Researcher: The target is an ACT domain-containing protein from Burkholderiales.

Target sequence: MHSLDSPRTATSLAQVYLLDRDAGLLCRILSLYAARGLDVLRVDYAYAAQHVMKLQVSVDCIHAETEEVLRVLVDKASTLIGVLAASDHAASEWRAA

Starting binder sequence: PSRVERRIQARLRRTLERFESDYERITFAILLAVALSEYLARFVVDVERRESVLEVADDAPDTDEFIDRVFSRARAILEAQ

Backbone model:
């Protein structure tokens, strides 16, 4: 497990989304996290390309079920209009919405 | 950074200093990002590093009216929760 350091936030999961530039969409995705009581550690939202935004949300993995909750959340988010791609792993780029 | 971006960043930092919890800080930063709408170029909140970075598009209005409006909207939504 050498890929995980153990500072106070060593274990976290990041989800990455490619989105239309639409503030309502951003709000809807972040509301999914809030509704599930997830401990969000970091939100990074920036241009990826013209009219396309990249959203990365990092969540603290306090509970064993957190990974499954996030998988379901990402599946749900990928059904929203304007989500161009979604991944429950920062390195994954193969899962389109 | 543009003058409007520096003004918004400075006001955000002062606003976040008033909150007692990380939940309130993150929530307000998110609400401000939403209120900036098409003028939001980048938004980062990092709880561990106690960092908030908010970059604003070059075409954002550099006016008191605009800045006051986005902050008032974010604050109003936070208070309604």
């Amino acid at each position: 497990m050498h890929s995980l350091d153990s500072p106070r936030t060593a274990t976290s999961l990041a989800q990455v989304y490619l989105l239309d530039r639409d503030a309502g969409l951003l709000c809807r995705i972040l509301s999914l996290y809030a509704a599930r009581g997830l401990d969000v550690l970091r939100v990074d939202y920036a241009y990826a390309a013209q009219h396309v935004m990249k959203l990365q949300v990092s969540v603290d993995c306090i509970h064993a079920e957190t990974e499954e909750v996030l998988r379901v959340l990402v599946d749900k988010a990928s059904t929203l209009i304007g989500v161009l791609a979604a991944s429950d792993h920062a390195a994954s780029e193969w899962r389109a919405a | 950074p543009s003058r409007v971006e520096r003004r918004i960043q400075a006001r955000l930092r002062r606003t976040l200093e008033r909150f007692e919890s990380d939940y309130e800080r993150i929530t307000f930063a998110i609400l401000l990002a939403v209120a900036l709408s098409e003028y939001l170029a980048r938004f980062v909140v990092d709880v561990e590093r106690r960092e908030s970075v908010l970059e604003v598009a070059d075409d954002a209005p550099d006016t008191d009216e605009f800045i006051d409006r986005v902050f008032s909207r974010a604050r109003a939504i936070l208070e309604a929760q």

Modeller: All structures and binding outcomes here are computer predictions, not measurements.

Researcher: What happens with glycine in place of the binder's Leu40 and valine in place of Phe43?

Modeller: Predicted affinity falls sharply. In the starting binder, loop residue Leu40 makes a backbone hydrogen bond to target Arg21 and rests against target Tyr45. Phe43, on the binder's strand, lies against target Val43 and Tyr45 and pairs with the Tyr45 backbone. The mutant has no reliable bound arrangement. Shrinking both side chains may leave too little cover for Tyr45, though their effects cannot be separated. The start remains the working design.

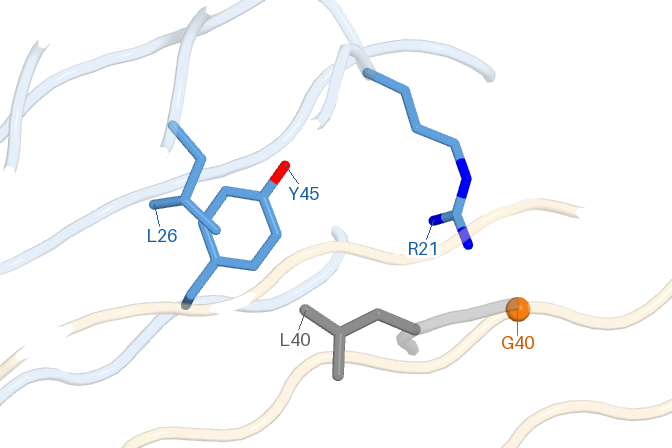
Glycine in place of binder Leu40, with the old side chain in gray, the new residue in orange and target Arg21, Leu26 and Tyr45 in blue. These views use one predicted model apiece and draw its polar contacts as dashes; a bond that most other predictions lack is treated as absent in the text.

Researcher: And histidine in place of both Glu48 and Arg49?

Modeller: This mutant comes out far behind in the prediction. Both positions sit in the loop after the binder's strand, where Glu48 has no lasting target contact and Arg49 lies near the similarly charged target Arg42. Easing that repulsion might seem useful, yet the mutant cannot be placed with confidence. The contacts do not explain the loss.

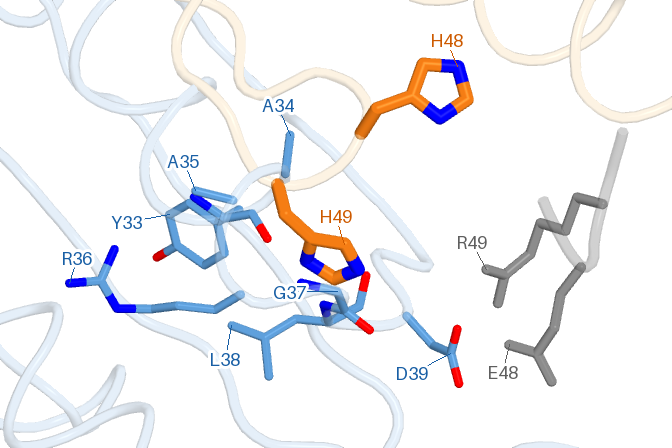
Histidines in place of binder Glu48 and Arg49, with target residues Tyr33 through Asp39.

Researcher: What about leucine in place of Phe43, with arginine in place of Glu48?

Modeller: It is a much poorer predicted binder. Phe43 lay against target Val43 and Tyr45, Glu48 had no regular partner, and the mutant settles into no clear position. Leucine may fit differently beside the paired strands, or the added positive charge may be unfavorable.

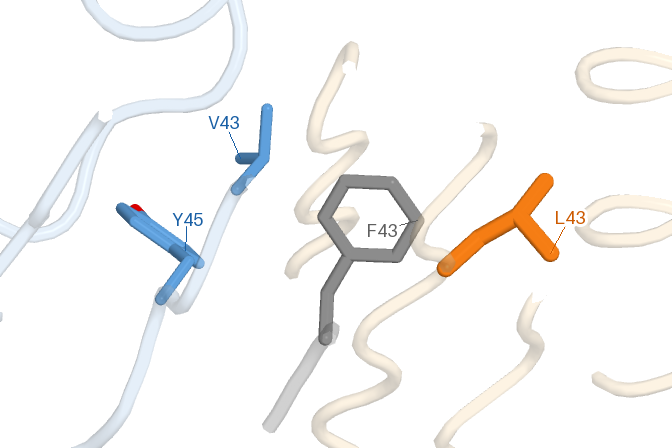
Leucine in place of binder Phe43, with target Val43 and Tyr45.

Researcher: How about leucine in place of Thr27 and methionine in place of Ser37?

Modeller: Predicted affinity rises sharply, and both substitutions enter the working design. Ser37, in a binder loop, only grazed target Arg21 and Ala23. Met37 makes a backbone hydrogen bond to Arg21 and lies against target Ala23 and Tyr45, so its long nonpolar side chain plausibly covers surface that serine cannot reach. Position 27, on the binder's second helix, has no persistent target contact before or after, but leucine favors helices more than threonine does and may also contribute.

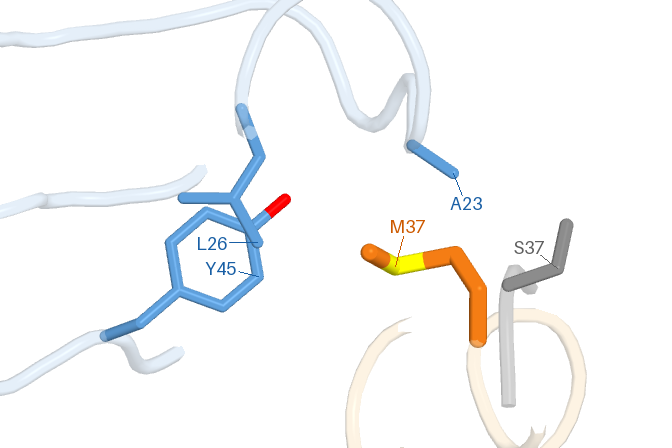
Methionine in place of binder Ser37, with target Ala23, Leu26 and Tyr45.

Researcher: What does alanine in place of both Ile30 and Met37 do?

Modeller: The predicted effect is strongly negative, so neither is kept. On the second helix, Ile30 touched target Leu30, whereas Ala30 meets target Leu26. Ala37 rests against target Arg21, without methionine's hydrogen bond or its reach to target Ala23 and Tyr45. The binder shifts, also losing the hydrogen bond from Leu40 to target Arg21 and the salt bridge from Asp46 to target Arg42. The larger side chains probably help seat the whole interface.

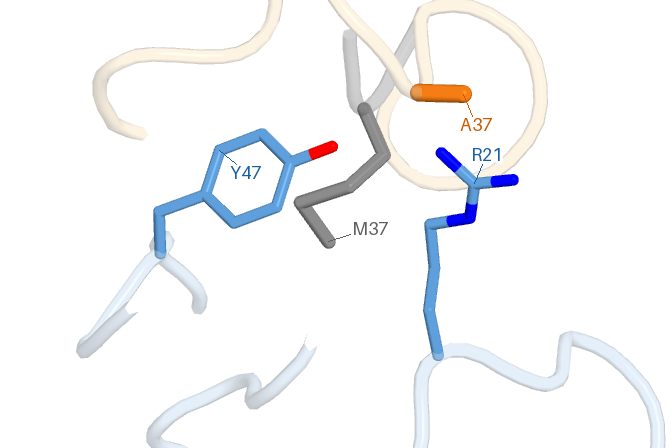
Alanine in place of binder Met37, with target Arg21 and Tyr47.

Researcher: And leucine in place of Asp46, with tyrosine in place of Glu48?

Modeller: That is expected to be a much weaker binder. Asp46, on the strand, formed the salt bridge with target Arg42, while Glu48 just brushed target Leu41. No dependable complex emerges for the mutant. Removing negative charge from this stretch may suit the target's arginine poorly.

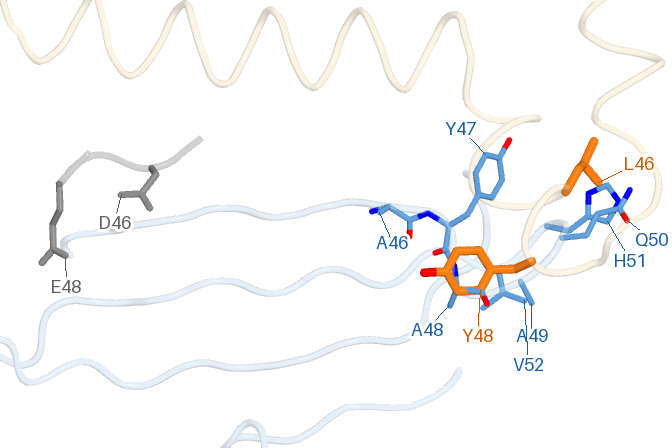
Leucine in place of binder Asp46 and tyrosine in place of Glu48, with target residues Ala46 through Val52.

Researcher: What about leucine in place of Phe43, now with isoleucine in place of Val45?

Modeller: Predicted affinity falls steeply. Binder Phe43 and Val45 paired backbone to backbone with target Tyr45 and Val43, respectively, and the mutant's placement is uncertain. Both substitutions preserve hydrophobicity, which suggests that shape matters along this strand.

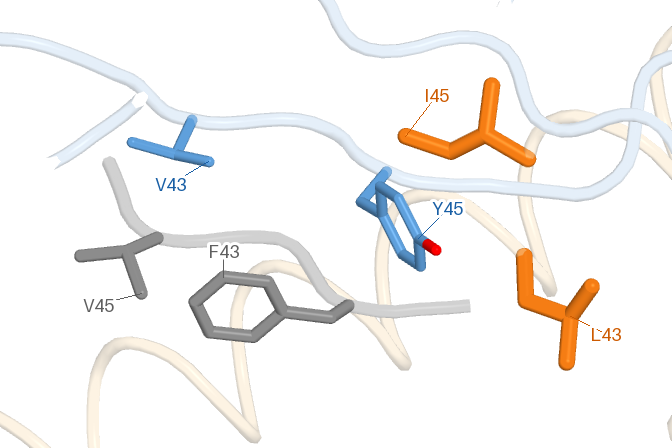
Leucine in place of binder Phe43 and isoleucine in place of Val45, with target Val43 and Tyr45.

Researcher: How does histidine in place of Val34 fare, together with valine in place of Phe43?

Modeller: It comes out ahead in the prediction and becomes the working design. Val34, on the second helix, touched target Cys27. His34 nestles against target Arg21, Asp22, Ala23 and Leu26, with a backbone hydrogen bond to Arg21. Binder Val43 keeps the backbone pairing and contact with target Tyr45 but does not reach target Val43.

The binder also shifts. Its Tyr23 now meets target Leu30, Ser31 and Ala34, while Ile30 leaves target Leu30 and Met37 leaves target Ala23 and Tyr45. Histidine's polar ring may suit this partly charged patch, but the gain belongs to the pair.

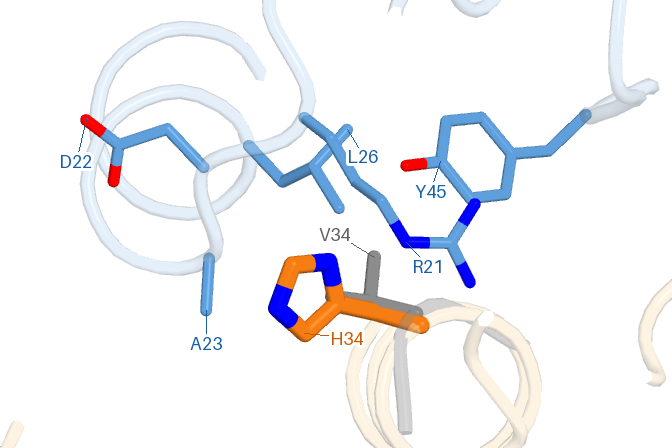
Histidine in place of binder Val34, with target Arg21, Asp22, Ala23, Leu26 and Tyr45.

Researcher: And alanine in place of Ile30 on its own?

Modeller: This is a far poorer predicted binder. Ile30 now sits against target Leu26, Val43 and Tyr45, spanning the target's helix and strand. With alanine there is no convincing bound structure, probably because a methyl group cannot fill that hydrophobic space.

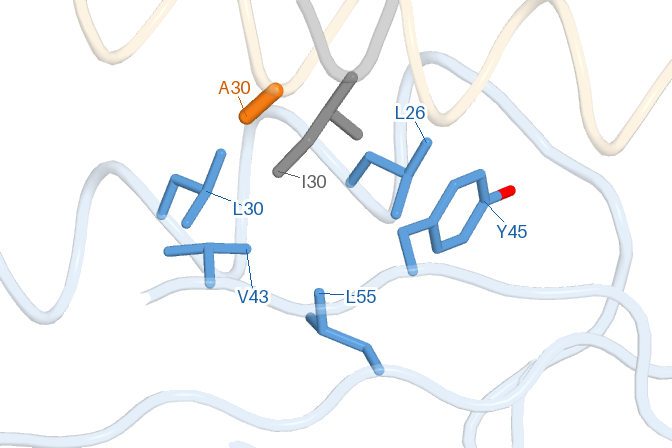
Alanine in place of binder Ile30, with target Leu26, Leu30, Val43, Tyr45 and Leu55.

Researcher: What happens with valine in place of both His34 and Ala41?

Modeller: The predicted effect is large and negative. His34 engaged target Arg21, Asp22, Ala23 and Leu26, while loop residue Ala41 only skimmed target Ala46 and Tyr47. The mutant has no well-defined position. That fits a useful role for histidine, although a branched side chain at 41 could also disturb the loop.

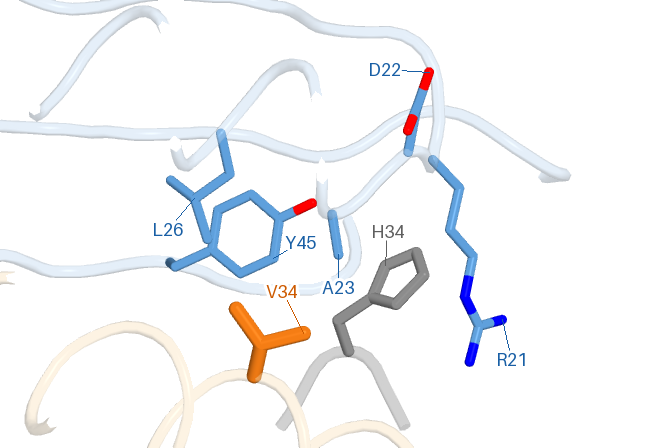
Valine in place of binder His34, with target Arg21, Asp22, Ala23, Leu26 and Tyr45.

Researcher: How about histidine in place of Tyr23 and phenylalanine in place of Ile30?

Modeller: It comes out far behind in the prediction. His23 retains tyrosine's contacts with target Leu30, Ser31 and Ala34, and Phe30 adds target Asp44 to isoleucine's partners. However, binder Ile26, Leu27 and Leu31 lose touch with target Val40, Leu30 and Ala23, respectively. The bulky phenyl ring may prop the helix away, though His23 could share responsibility.

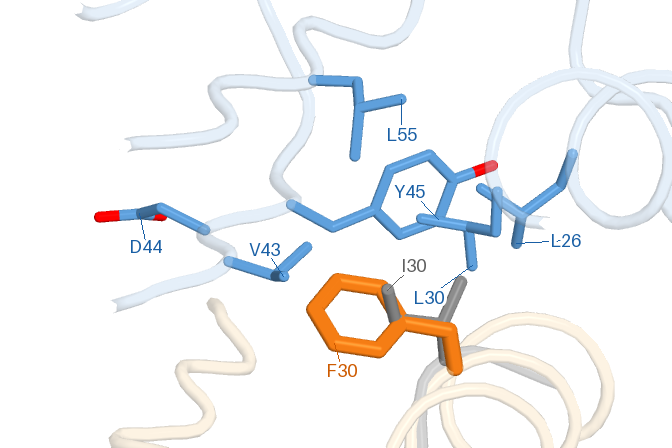
Phenylalanine in place of binder Ile30, with target Leu26, Leu30, Val43, Asp44, Tyr45 and Leu55.

Researcher: And tyrosine in place of the binder's Val43, with isoleucine in place of Val44?

Modeller: Predicted affinity falls a long way. Binder Val43 paired with target Tyr45, and Val44 lay against target Arg42 and Asp44. The mutant yields no trustworthy complex. Size alone is an incomplete explanation, since phenylalanine occupied position 43 earlier, but the shifted binder may have less room for this larger pair.

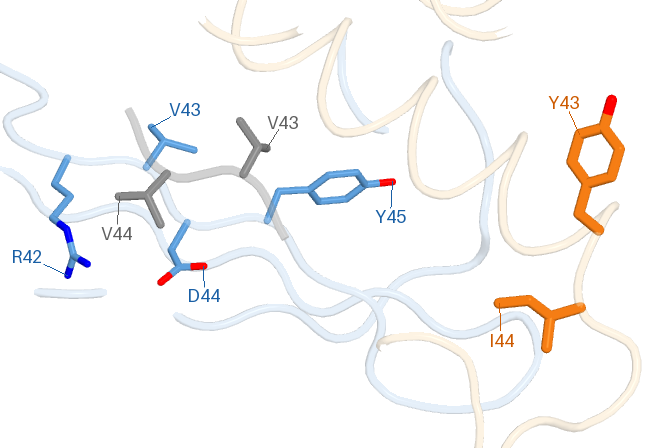
Tyrosine in place of binder Val43 and isoleucine in place of Val44, with target residues Arg42 through Tyr45.

Researcher: What does lysine in place of Leu36 do?

Modeller: The mutant is expected to be a far weaker binder. Leu36, at the end of the second helix, has no consistent target contact, and the lysine version cannot be reliably positioned. Interface contacts offer no explanation; leucine may support the binder's own fold.

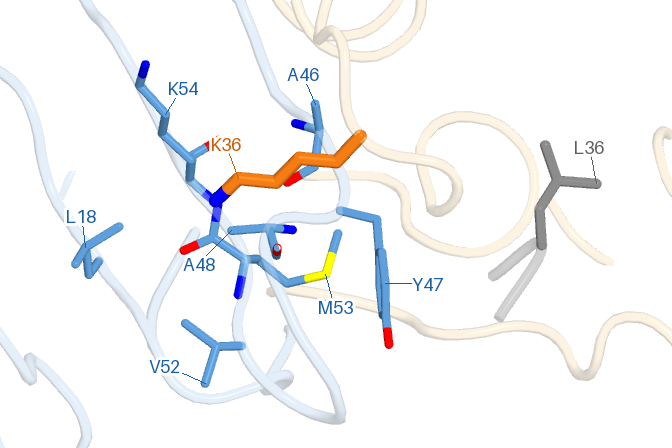
Lysine in place of binder Leu36, with target residues including Leu18, Tyr47 and Met53.

Researcher: And methionine in place of Ile30?

Modeller: The predicted effect is strongly negative. Met30 touches the same target residues, Leu26, Val43 and Tyr45. Binder Tyr23 even gains a hydrogen bond to target Ser31, and His34 reaches target Tyr45. But binder Ile26, Leu27 and Leu40 part from target Val40, Leu30 and Tyr45, respectively. Isoleucine's compact, branched shape seems to seat the surrounding residues better than a long, flexible chain does.

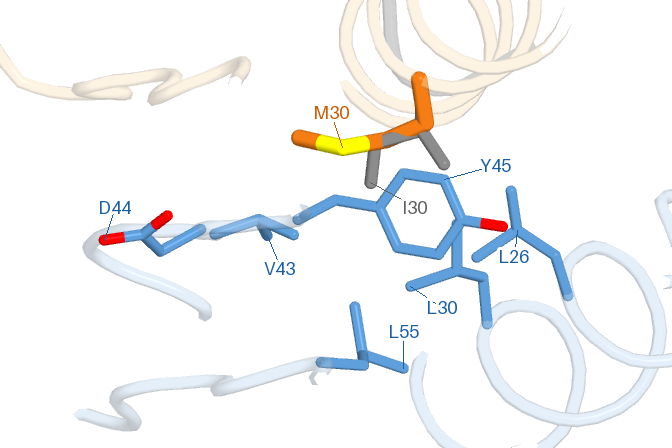
Methionine in place of binder Ile30, with target Leu26, Leu30, Val43, Asp44, Tyr45 and Leu55.

Researcher: What about phenylalanine in place of Val45?

Modeller: It is a much poorer predicted binder. Val45 pairs through its backbone with target Val43, and with phenylalanine the binding geometry is unresolved. The same backbone groups remain available, so the large ring presumably hinders the strands' approach or upsets the binder's fold.

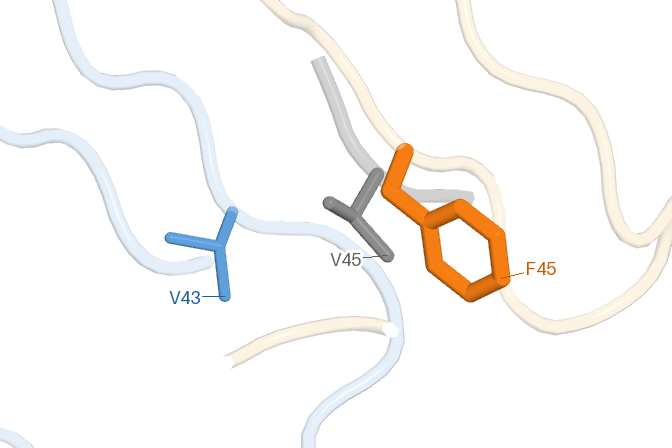
Phenylalanine in place of binder Val45, with target Val43.

Researcher: And lysine in place of Leu40?

Modeller: Predicted affinity rises, and lysine joins the working design. Leu40 leaned on target Tyr45, whereas Lys40 lies against target Tyr47. Binder His34 gains hydrogen bonds to target Tyr45 and the Ala23 backbone, and Ile30 trades target Val43 for Leu30. Binder Tyr23 and Leu31 lose contact with target Ser31 and Cys27, respectively. Lysine can lay its hydrocarbon stem along an aromatic ring while its charge stays solvated, and the move may free Tyr45 to bond with histidine.

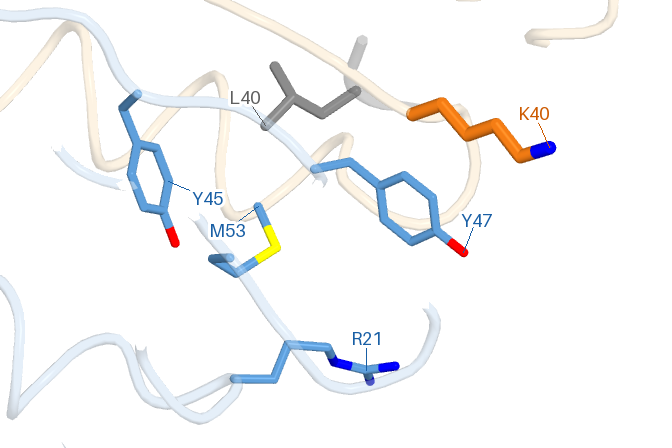
Lysine in place of binder Leu40, with target Arg21, Tyr45, Tyr47 and Met53.

Researcher: Which design ranks highest overall?

Modeller: The one carrying Leu27, His34, Met37, Lys40 and Val43, which is expected to be a much stronger binder than the start.

Its sequence: PSRVERRIQARLRRTLERFESDYERILFAILLAHALMEYKARVVVDVERRESVLEVADDAPDTDEFIDRVFSRARAILEAQ

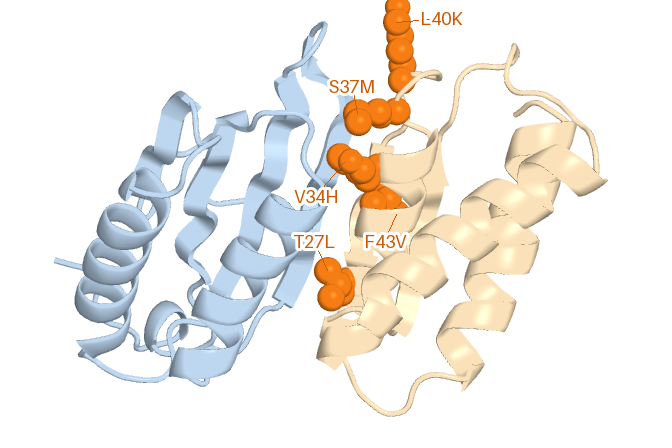
The whole final complex, with the target in pale blue, the binder in pale orange and side chains that differ from the start as orange spheres.

Researcher: What does this target want from a binder?

Modeller: The predictions favor a paired strand beside a closely fitted helix. Binder Ala41, Val43, Val45 and Val47 make backbone hydrogen bonds with target Tyr47, Tyr45, Val43 and Leu41, respectively, and small or compact side chains suit these positions. Binder Arg42 adds a salt bridge to target Asp44.

On the helix, they favor aromatic Tyr23 and nonpolar Ile26, Leu27, Ile30 and Leu31 against the target's helix and the neighboring surface. Isoleucine at 30 has the clearest support, since alanine and methionine each fall far behind on their own. Around target Arg21, Tyr45 and Tyr47, the preferred combination is a hydrogen-bonding histidine at 34, a long nonpolar methionine at 37 and lysine at 40, though only lysine's benefit is seen in isolation.

The predictions argue against a bulky ring at binder position 45 and lysine at 36. More tentatively, because the evidence comes from paired substitutions, they also disfavor phenylalanine at 30, leucine or tyrosine at 43, very small residues at 37 or 40, and removing the acidic side chains at 46 and 48.